# Designing a minibinder against Cas1

The target is the bacterial CRISPR-associated endonuclease Cas1.

Target sequence: MQLIDPKKFGLSSRTIIGKLSQNHFVIIKDRKSRIIMKDGNQILEQINLLHDNKQNIVISLATNAPVCSKATAFLMERGIDILSLEKH

Starting binder sequence: NRQVKNLIKAAKEGDEYAVITLAKYYLFRPGKLTEEEREELIKVFEKNEEAAREIIKKHFGLSDEELKEILKDKEKMKEFVERVERELKSQ

All structures and binding effects here are model predictions, so experiments might show something different.

1. How does complex formation respond when the starting binder has tyrosine in place of Leu7, phenylalanine in place of Tyr17 and aspartate in place of Glu46? It is predicted to be strongly disfavoured. Originally, Leu7 lies against target Val58 and Gly79, Tyr17 hydrogen-bonds to target Ser60 and Asp81, and Glu46 hydrogen-bonds to target Thr72. The variant has no reliable bound structure, and no single mutation can be blamed. The starting design remains the template for further mutations.

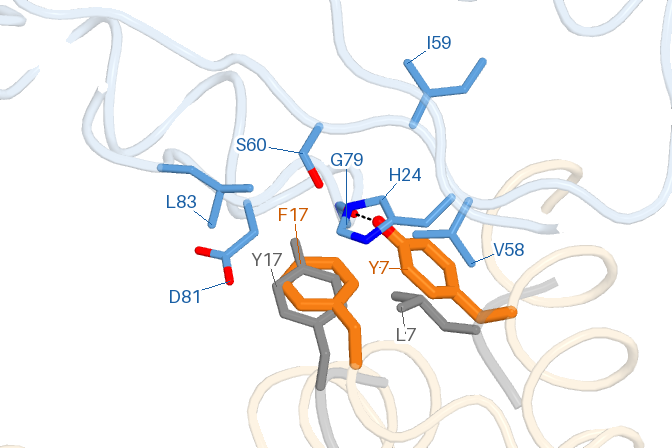
Phenylalanine in place of Tyr17 and tyrosine in place of Leu7, with old side chains gray, new ones orange and target residues, including Val58, Ser60 and Asp81, blue. Only one of the repeated predictions is pictured each time, with dashes for its possible hydrogen bonds; some don't hold up in repeat predictions, and the text doesn't count them.

2. Where does a variant with tyrosine in place of Asn6 stand relative to the template? It comes out ahead in predicted binding. On the binder's first helix, Asn6 touches target Asn56 and Ile57 and hydrogen-bonds to the latter's backbone. Tyrosine gives up that bond but also reaches target His51 and Gln55, and this broader coverage may explain the gain. Nearby, binder Arg2 gains a hydrogen bond to the backbone of target Asn48, while binder Gln3 loses one to target His51. This variant becomes the template.

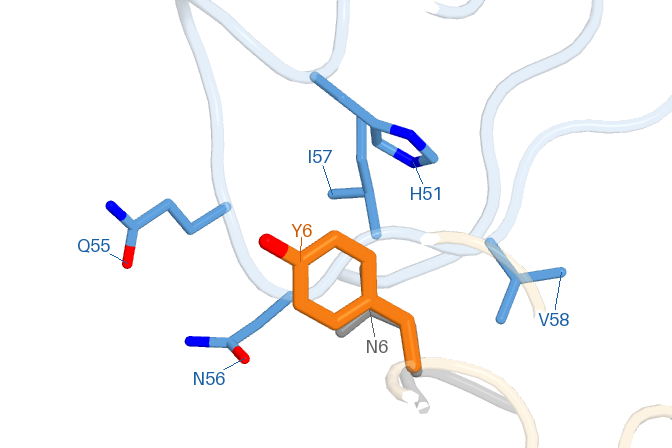
Tyrosine in place of Asn6, beside target His51, Gln55, Asn56 and Ile57.

3. What happens when the binder carries methionine in place of Phe28, aspartate in place of Glu46 and glutamate in place of Lys47? Binding is predicted to improve. On the second helix, Met28 keeps the ring's contacts with target Ala73 and Met76, though not Glu77. In the binder loop, Glu46 only grazes target Thr72, and neither Asp46 nor either residue at position 47 makes lasting contact. Flexible methionine may fit the target helix better, but its contribution is not isolated. All three mutations are carried forward.

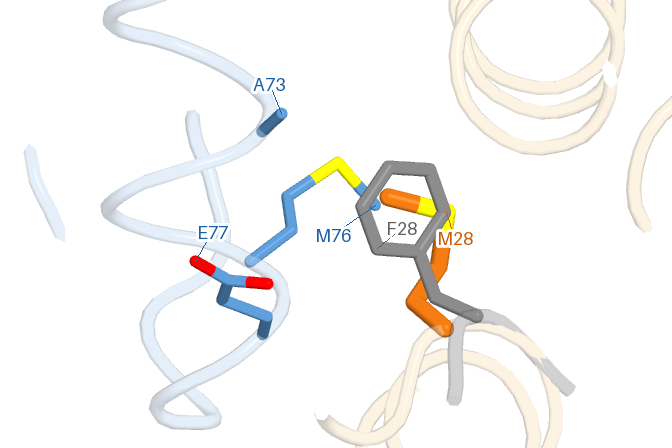
Methionine in place of Phe28, beside target Ala73, Met76 and Glu77.

4. Is a variant with glutamate in place of Tyr17, tryptophan in place of Tyr25 and glutamate in place of Pro30 predicted to bind more strongly? No, it appears comparable. Glu17 loses the tyrosine's contacts with target Ser60, Asp81 and Leu83 and only brushes His24. Trp25 still covers target Glu77 to Gly79 and adds a hydrogen bond to the Glu77 backbone, while binder Thr21 gains one to target Asp81. Position 30 stays off the interface. Gains may offset losses, and the template is unchanged.

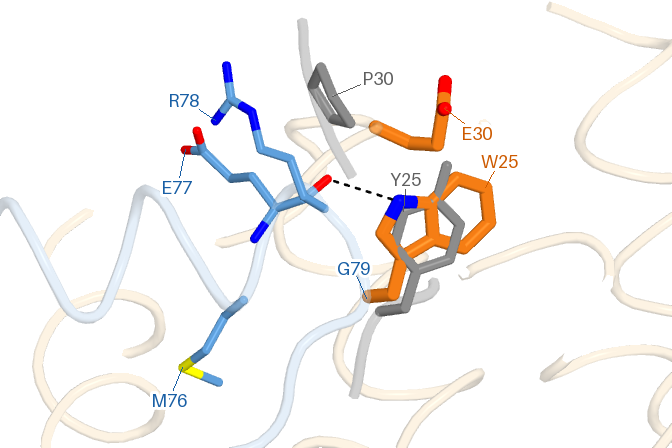
Tryptophan in place of Tyr25 and glutamate in place of Pro30, with target Met76 to Gly79.

5. Is binding preserved with arginine in place of Lys5? Yes, predicted binding is essentially preserved. The positive charge stays, and neither side chain steadily touches the target. Binder Tyr17 loses contact with target Leu83 at no apparent cost. The template keeps lysine.

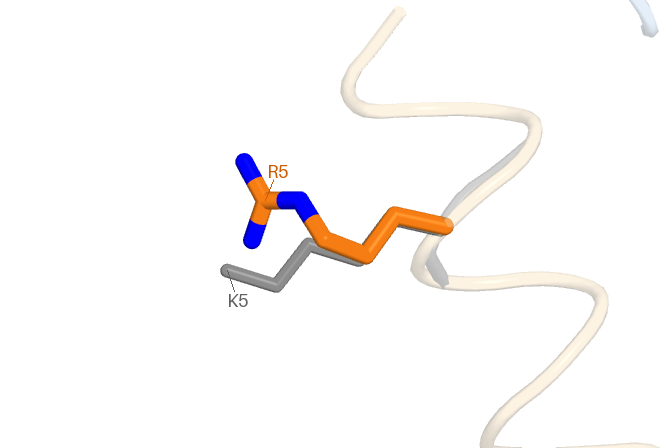
Arginine in place of Lys5, with no target residue close enough to draw.

6. Does lysine in place of Ala52 represent an improvement? No, it is a large predicted regression. Neither residue, on the binder's fourth helix, engages the target, and the only lost contact is the one shed harmlessly in variant 5. The contacts do not explain the result, though a long, charged side chain might disturb the binder's own fold. Alanine stays.

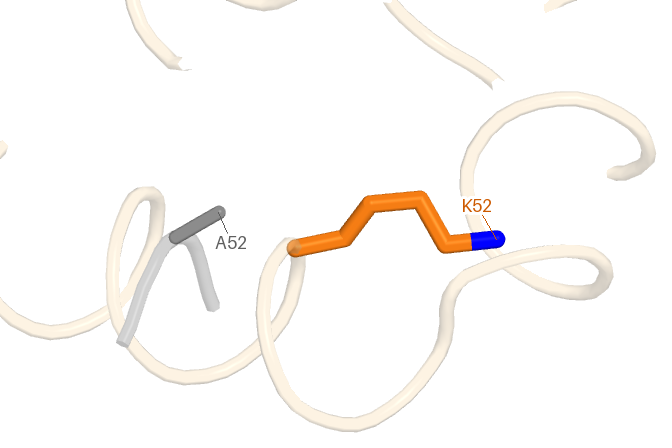
Lysine in place of Ala52, with the old binder laid onto the new pose and no target residue near enough to draw.

7. What is the outcome for complex formation with histidine in place of Lys24? It is predicted to be strongly disfavoured. From the second helix, Lys24 rests against target Met76 and forms a salt bridge with target Asp81. Histidine is shorter and mostly uncharged, so it probably cannot replace that pairing, and no dependable complex emerges. The template keeps Lys24.

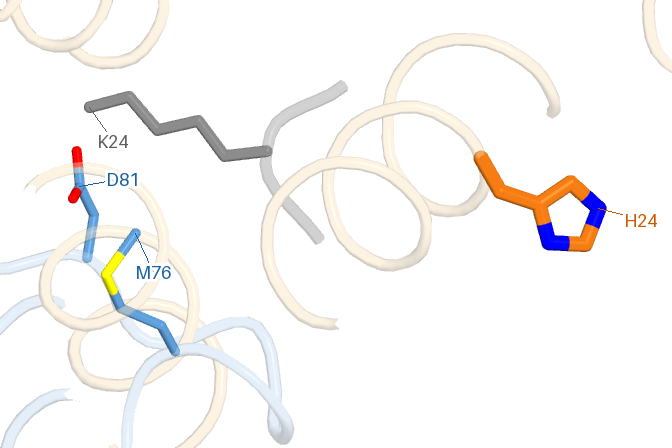
Histidine in place of Lys24, laid onto the earlier design's pose beside target Met76 and Asp81.

8. Where does glutamate in place of Asp15 leave the binder relative to the template? The two are level in predicted binding. This loop residue's hydrogen bond to target Asn23 fades to a glancing touch. Binder Tyr17 meanwhile trades contacts with target Ser60, Asp81 and Leu83 for hydrogen bonds to Asn23 and contact with Val58, which may compensate. The mutation is not kept.

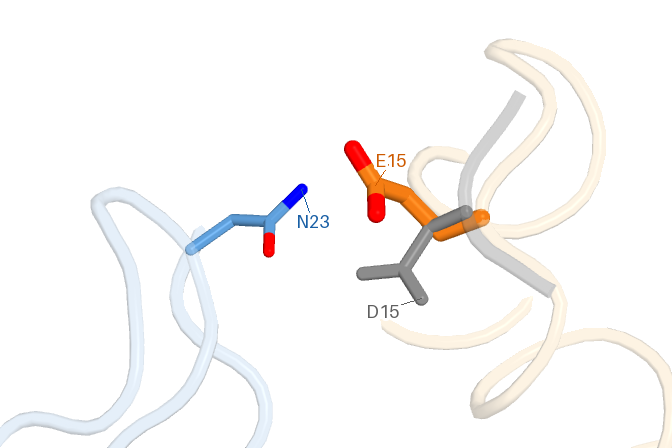
Glutamate in place of Asp15, beside target Asn23.

9. What happens to binding with valine in place of Arg38? It is expected to deteriorate. Arg38, on the third helix, forms a salt bridge with target Glu77, whereas the short, neutral valine touches target Ala73. Binder Tyr17 also slips off target Asp81 and Leu83, but variant 8 tolerates that, so the lost charge pair is the likelier cause. Arginine stays.

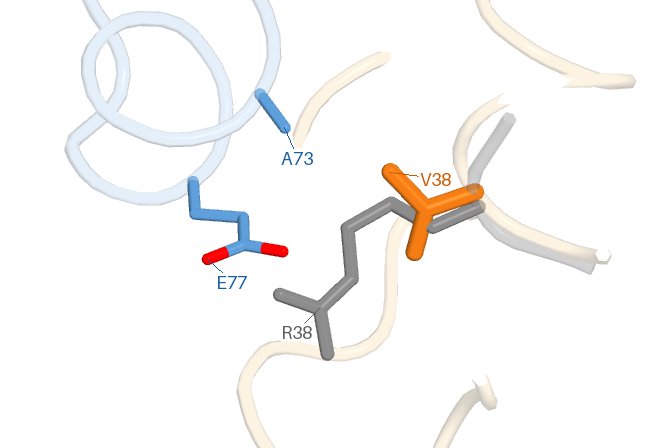
Valine in place of Arg38, with target Ala73 and Glu77.

10. Is a variant with phenylalanine in place of Tyr6 predicted to bind more strongly? No, it appears to bind more weakly. Both rings meet target His51, Gln55, Asn56 and Ile57, so the contacts alone offer no explanation. Tyrosine's hydroxyl may better suit this largely polar patch. The template keeps Tyr6.

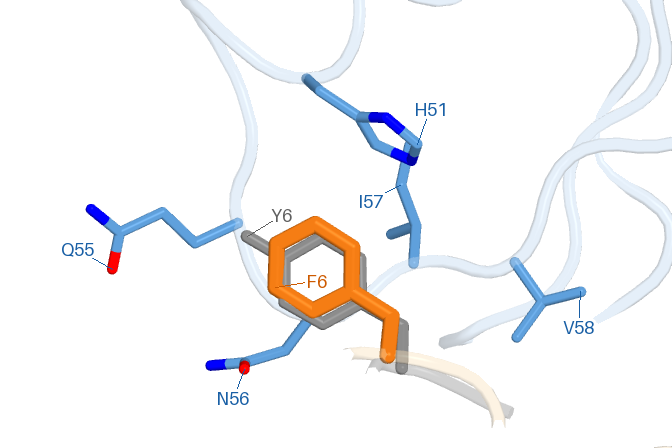
Phenylalanine in place of Tyr6, beside target His51 and Gln55 to Val58.

11. Is binding preserved with alanine in place of Arg2, isoleucine in place of Gln3 and threonine in place of Tyr17? No, predicted binding is greatly reduced. In the template, Arg2 pairs with target Asp52 and hydrogen-bonds to the target backbone at Asn48 and His51. Gln3 bonds to that backbone at Ile59 and Gly79, and Tyr17 covers target His24, Asp81 and Leu83. The variant cannot be placed reliably. Alanine and isoleucine side chains cannot form hydrogen bonds, which plausibly contributes, but the three effects are inseparable. None is kept.

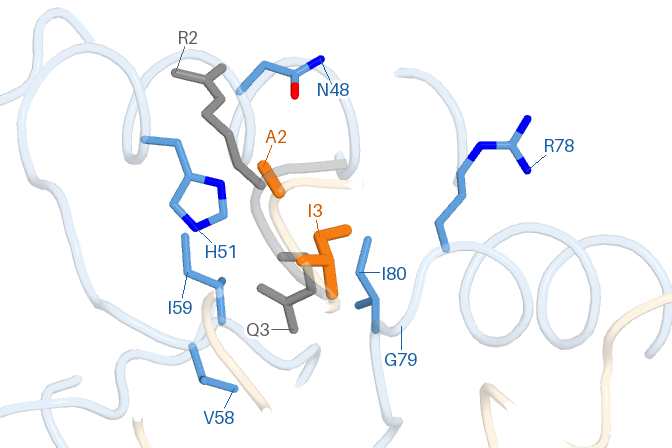
Isoleucine in place of Gln3 and alanine in place of Arg2, laid onto the earlier design's pose near target Asn48, His51, Ile59 and Gly79.

12. Does lysine in place of Ile42 improve on the template? No, modelled binding suffers a large regression. Both residues reach from the third helix to target Thr72 and Ala73, so no lost contact accounts for it. Putting a charge against these small, neutral residues may be costly. Isoleucine stays.

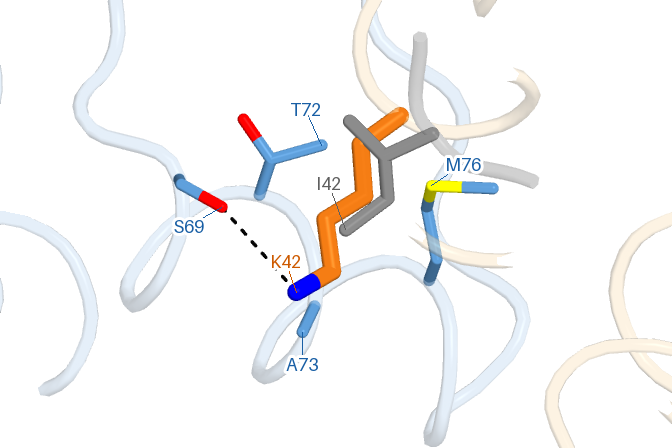
Lysine in place of Ile42, with target Ser69, Thr72, Ala73 and Met76.

13. How does glutamine in place of Tyr25 affect complex formation? It is predicted to be disfavoured. Glutamine hydrogen-bonds to the backbone of target Glu77, but of the ring's packing across target Glu77, Arg78 and Gly79, only the last survives. Tryptophan keeps all three in variant 4, so a broad aromatic face may matter more than the added bond. The template is unchanged.

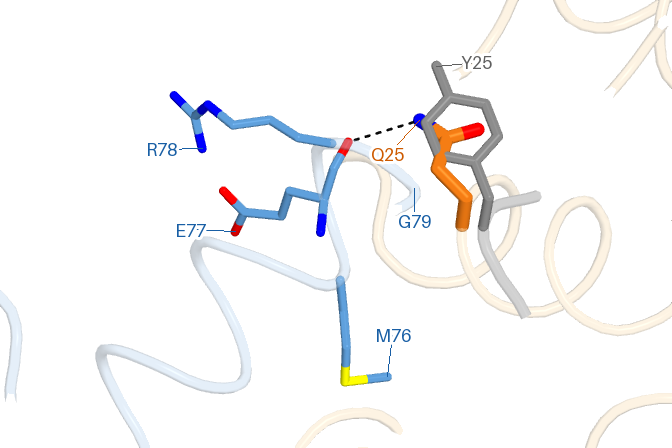
Glutamine in place of Tyr25, beside target Met76 to Gly79.

14. Where does a variant with alanine in place of Arg2, valine in place of Gln3 and tyrosine in place of Leu7 stand? It falls far behind the template in predicted binding, with no trustworthy bound arrangement. The side chains that pair with target Asp52 and grip the nearby backbone are gone, and tyrosine may crowd leucine's spot against target Val58 and Gly79. This echoes variants 1 and 11, again without isolating a cause. The template stays.

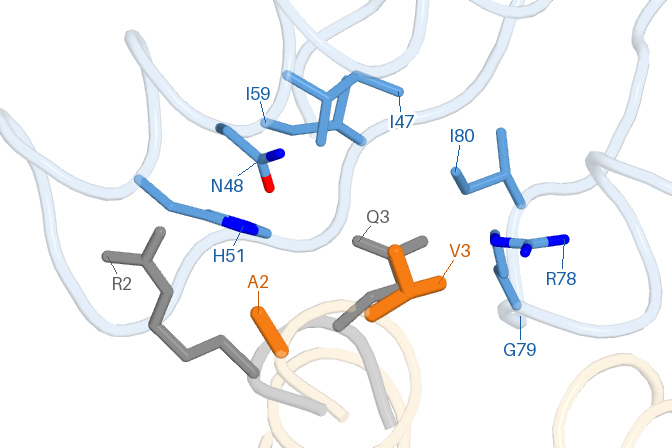
Valine in place of Gln3 and alanine in place of Arg2, laid onto the earlier design's pose near target Asn48, His51, Ile59 and Gly79.

15. What happens when the binder carries arginine in place of Asp15? Computed binding deteriorates. The hydrogen bond to target Asn23 survives, but binder Leu7 leaves target Gly79, and binder Tyr17 loses target Ser60 and Asp81. New contacts form with target Asn23, His51 and Asn56. Since glutamate shifts Tyr17 similarly without penalty, the charge reversal or extra bulk may be responsible. Aspartate is retained.

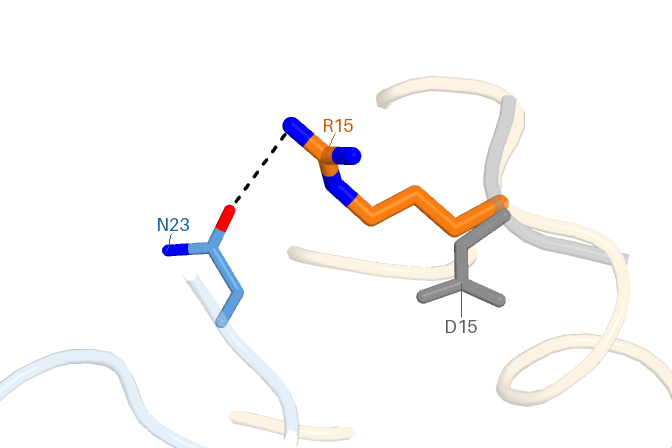
Arginine in place of Asp15, beside target Asn23.

16. Is asparagine in place of Lys24 predicted to strengthen binding? No, the variant appears to bind far more weakly, and its position on the target is uncertain. Short, neutral asparagine cannot reproduce lysine's salt bridge to target Asp81 and offers less surface to target Met76. As with histidine, this suggests a need for reach and positive charge. Lysine stays.

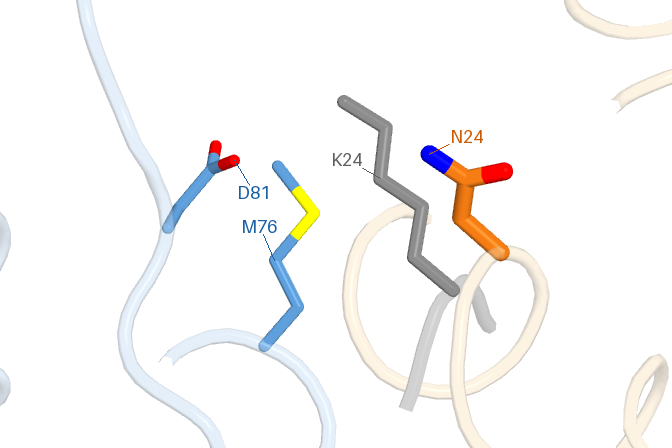
Asparagine in place of Lys24, with target Met76 and Asp81.

17. Is binding preserved with glutamine in place of Phe45? No, it is predicted to drop sharply. Phe45, on the third helix, leans on target Met76, while glutamine finds no stable partner. Binder Met28, Arg38 and Ile42 also lose their contacts with target Ala73, Glu77 and Thr72, respectively. A polar amide seems to unsettle this largely nonpolar patch. The mutation is dropped.

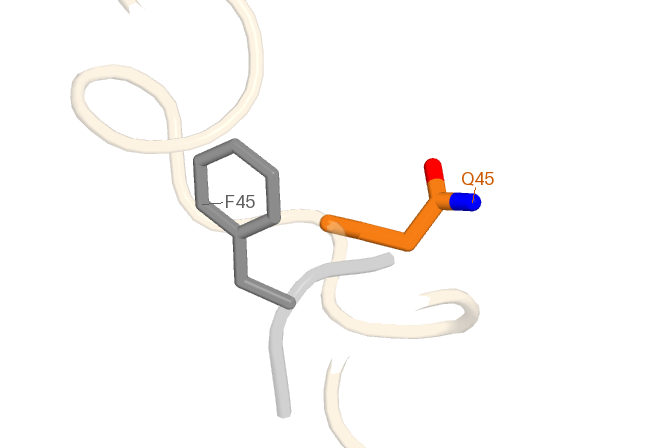
Glutamine in place of Phe45, with the old binder laid onto the new pose and no target residue close enough to show.

18. Does alanine in place of Phe45 represent an improvement? Yes, predicted binding improves. Alanine keeps the contact with target Met76 using only a methyl group, and no other contact changes. Read alongside glutamine, this suggests that nonpolar character matters here and that a smaller side chain fits more comfortably. This variant becomes the template.

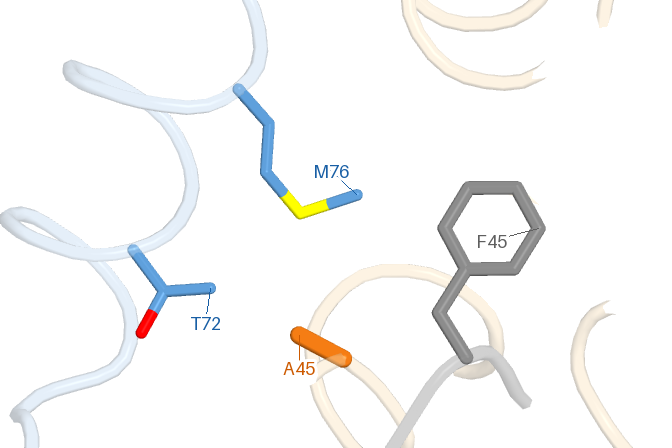
Alanine in place of Phe45, with target Thr72 and Met76.

The best design overall is variant 18, predicted to bind far better than the start. It carries tyrosine in place of Asn6, methionine in place of Phe28, alanine in place of Phe45, aspartate in place of Glu46 and glutamate in place of Lys47.

Final sequence: NRQVKYLIKAAKEGDEYAVITLAKYYLMRPGKLTEEEREELIKVADENEEAAREIIKKHFGLSDEELKEILKDKEKMKEFVERVERELKSQ

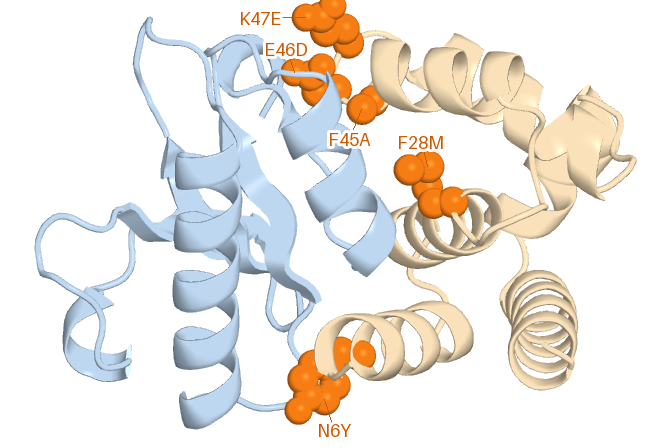
The whole final complex, with the target pale blue, the binder pale orange and side chains that differ from the start as orange spheres.

Against this target, the predictions favour long, positive side chains at binder positions 24 and 38, paired with target Asp81 and Glu77. They favour tyrosine at position 6, over target His51 and Gln55 to Ile57, and an aromatic ring at position 25, across target Glu77 to Gly79. The target helix around Ala73 and Met76 suits nonpolar binder residues: isoleucine at 42, a small alanine at 45 and possibly methionine at 28. Binder Arg2, Gln3, Leu7 and Tyr17 also carry the modelled interface, though they are only mutated in groups, and one such group tolerates losing Tyr17.

The predictions argue against short, neutral residues at binder positions 24 and 38, glutamine at 25 or 45, arginine at 15 and lysine at 42. They also argue against lysine at 52, even though that position makes no steady contact with the target.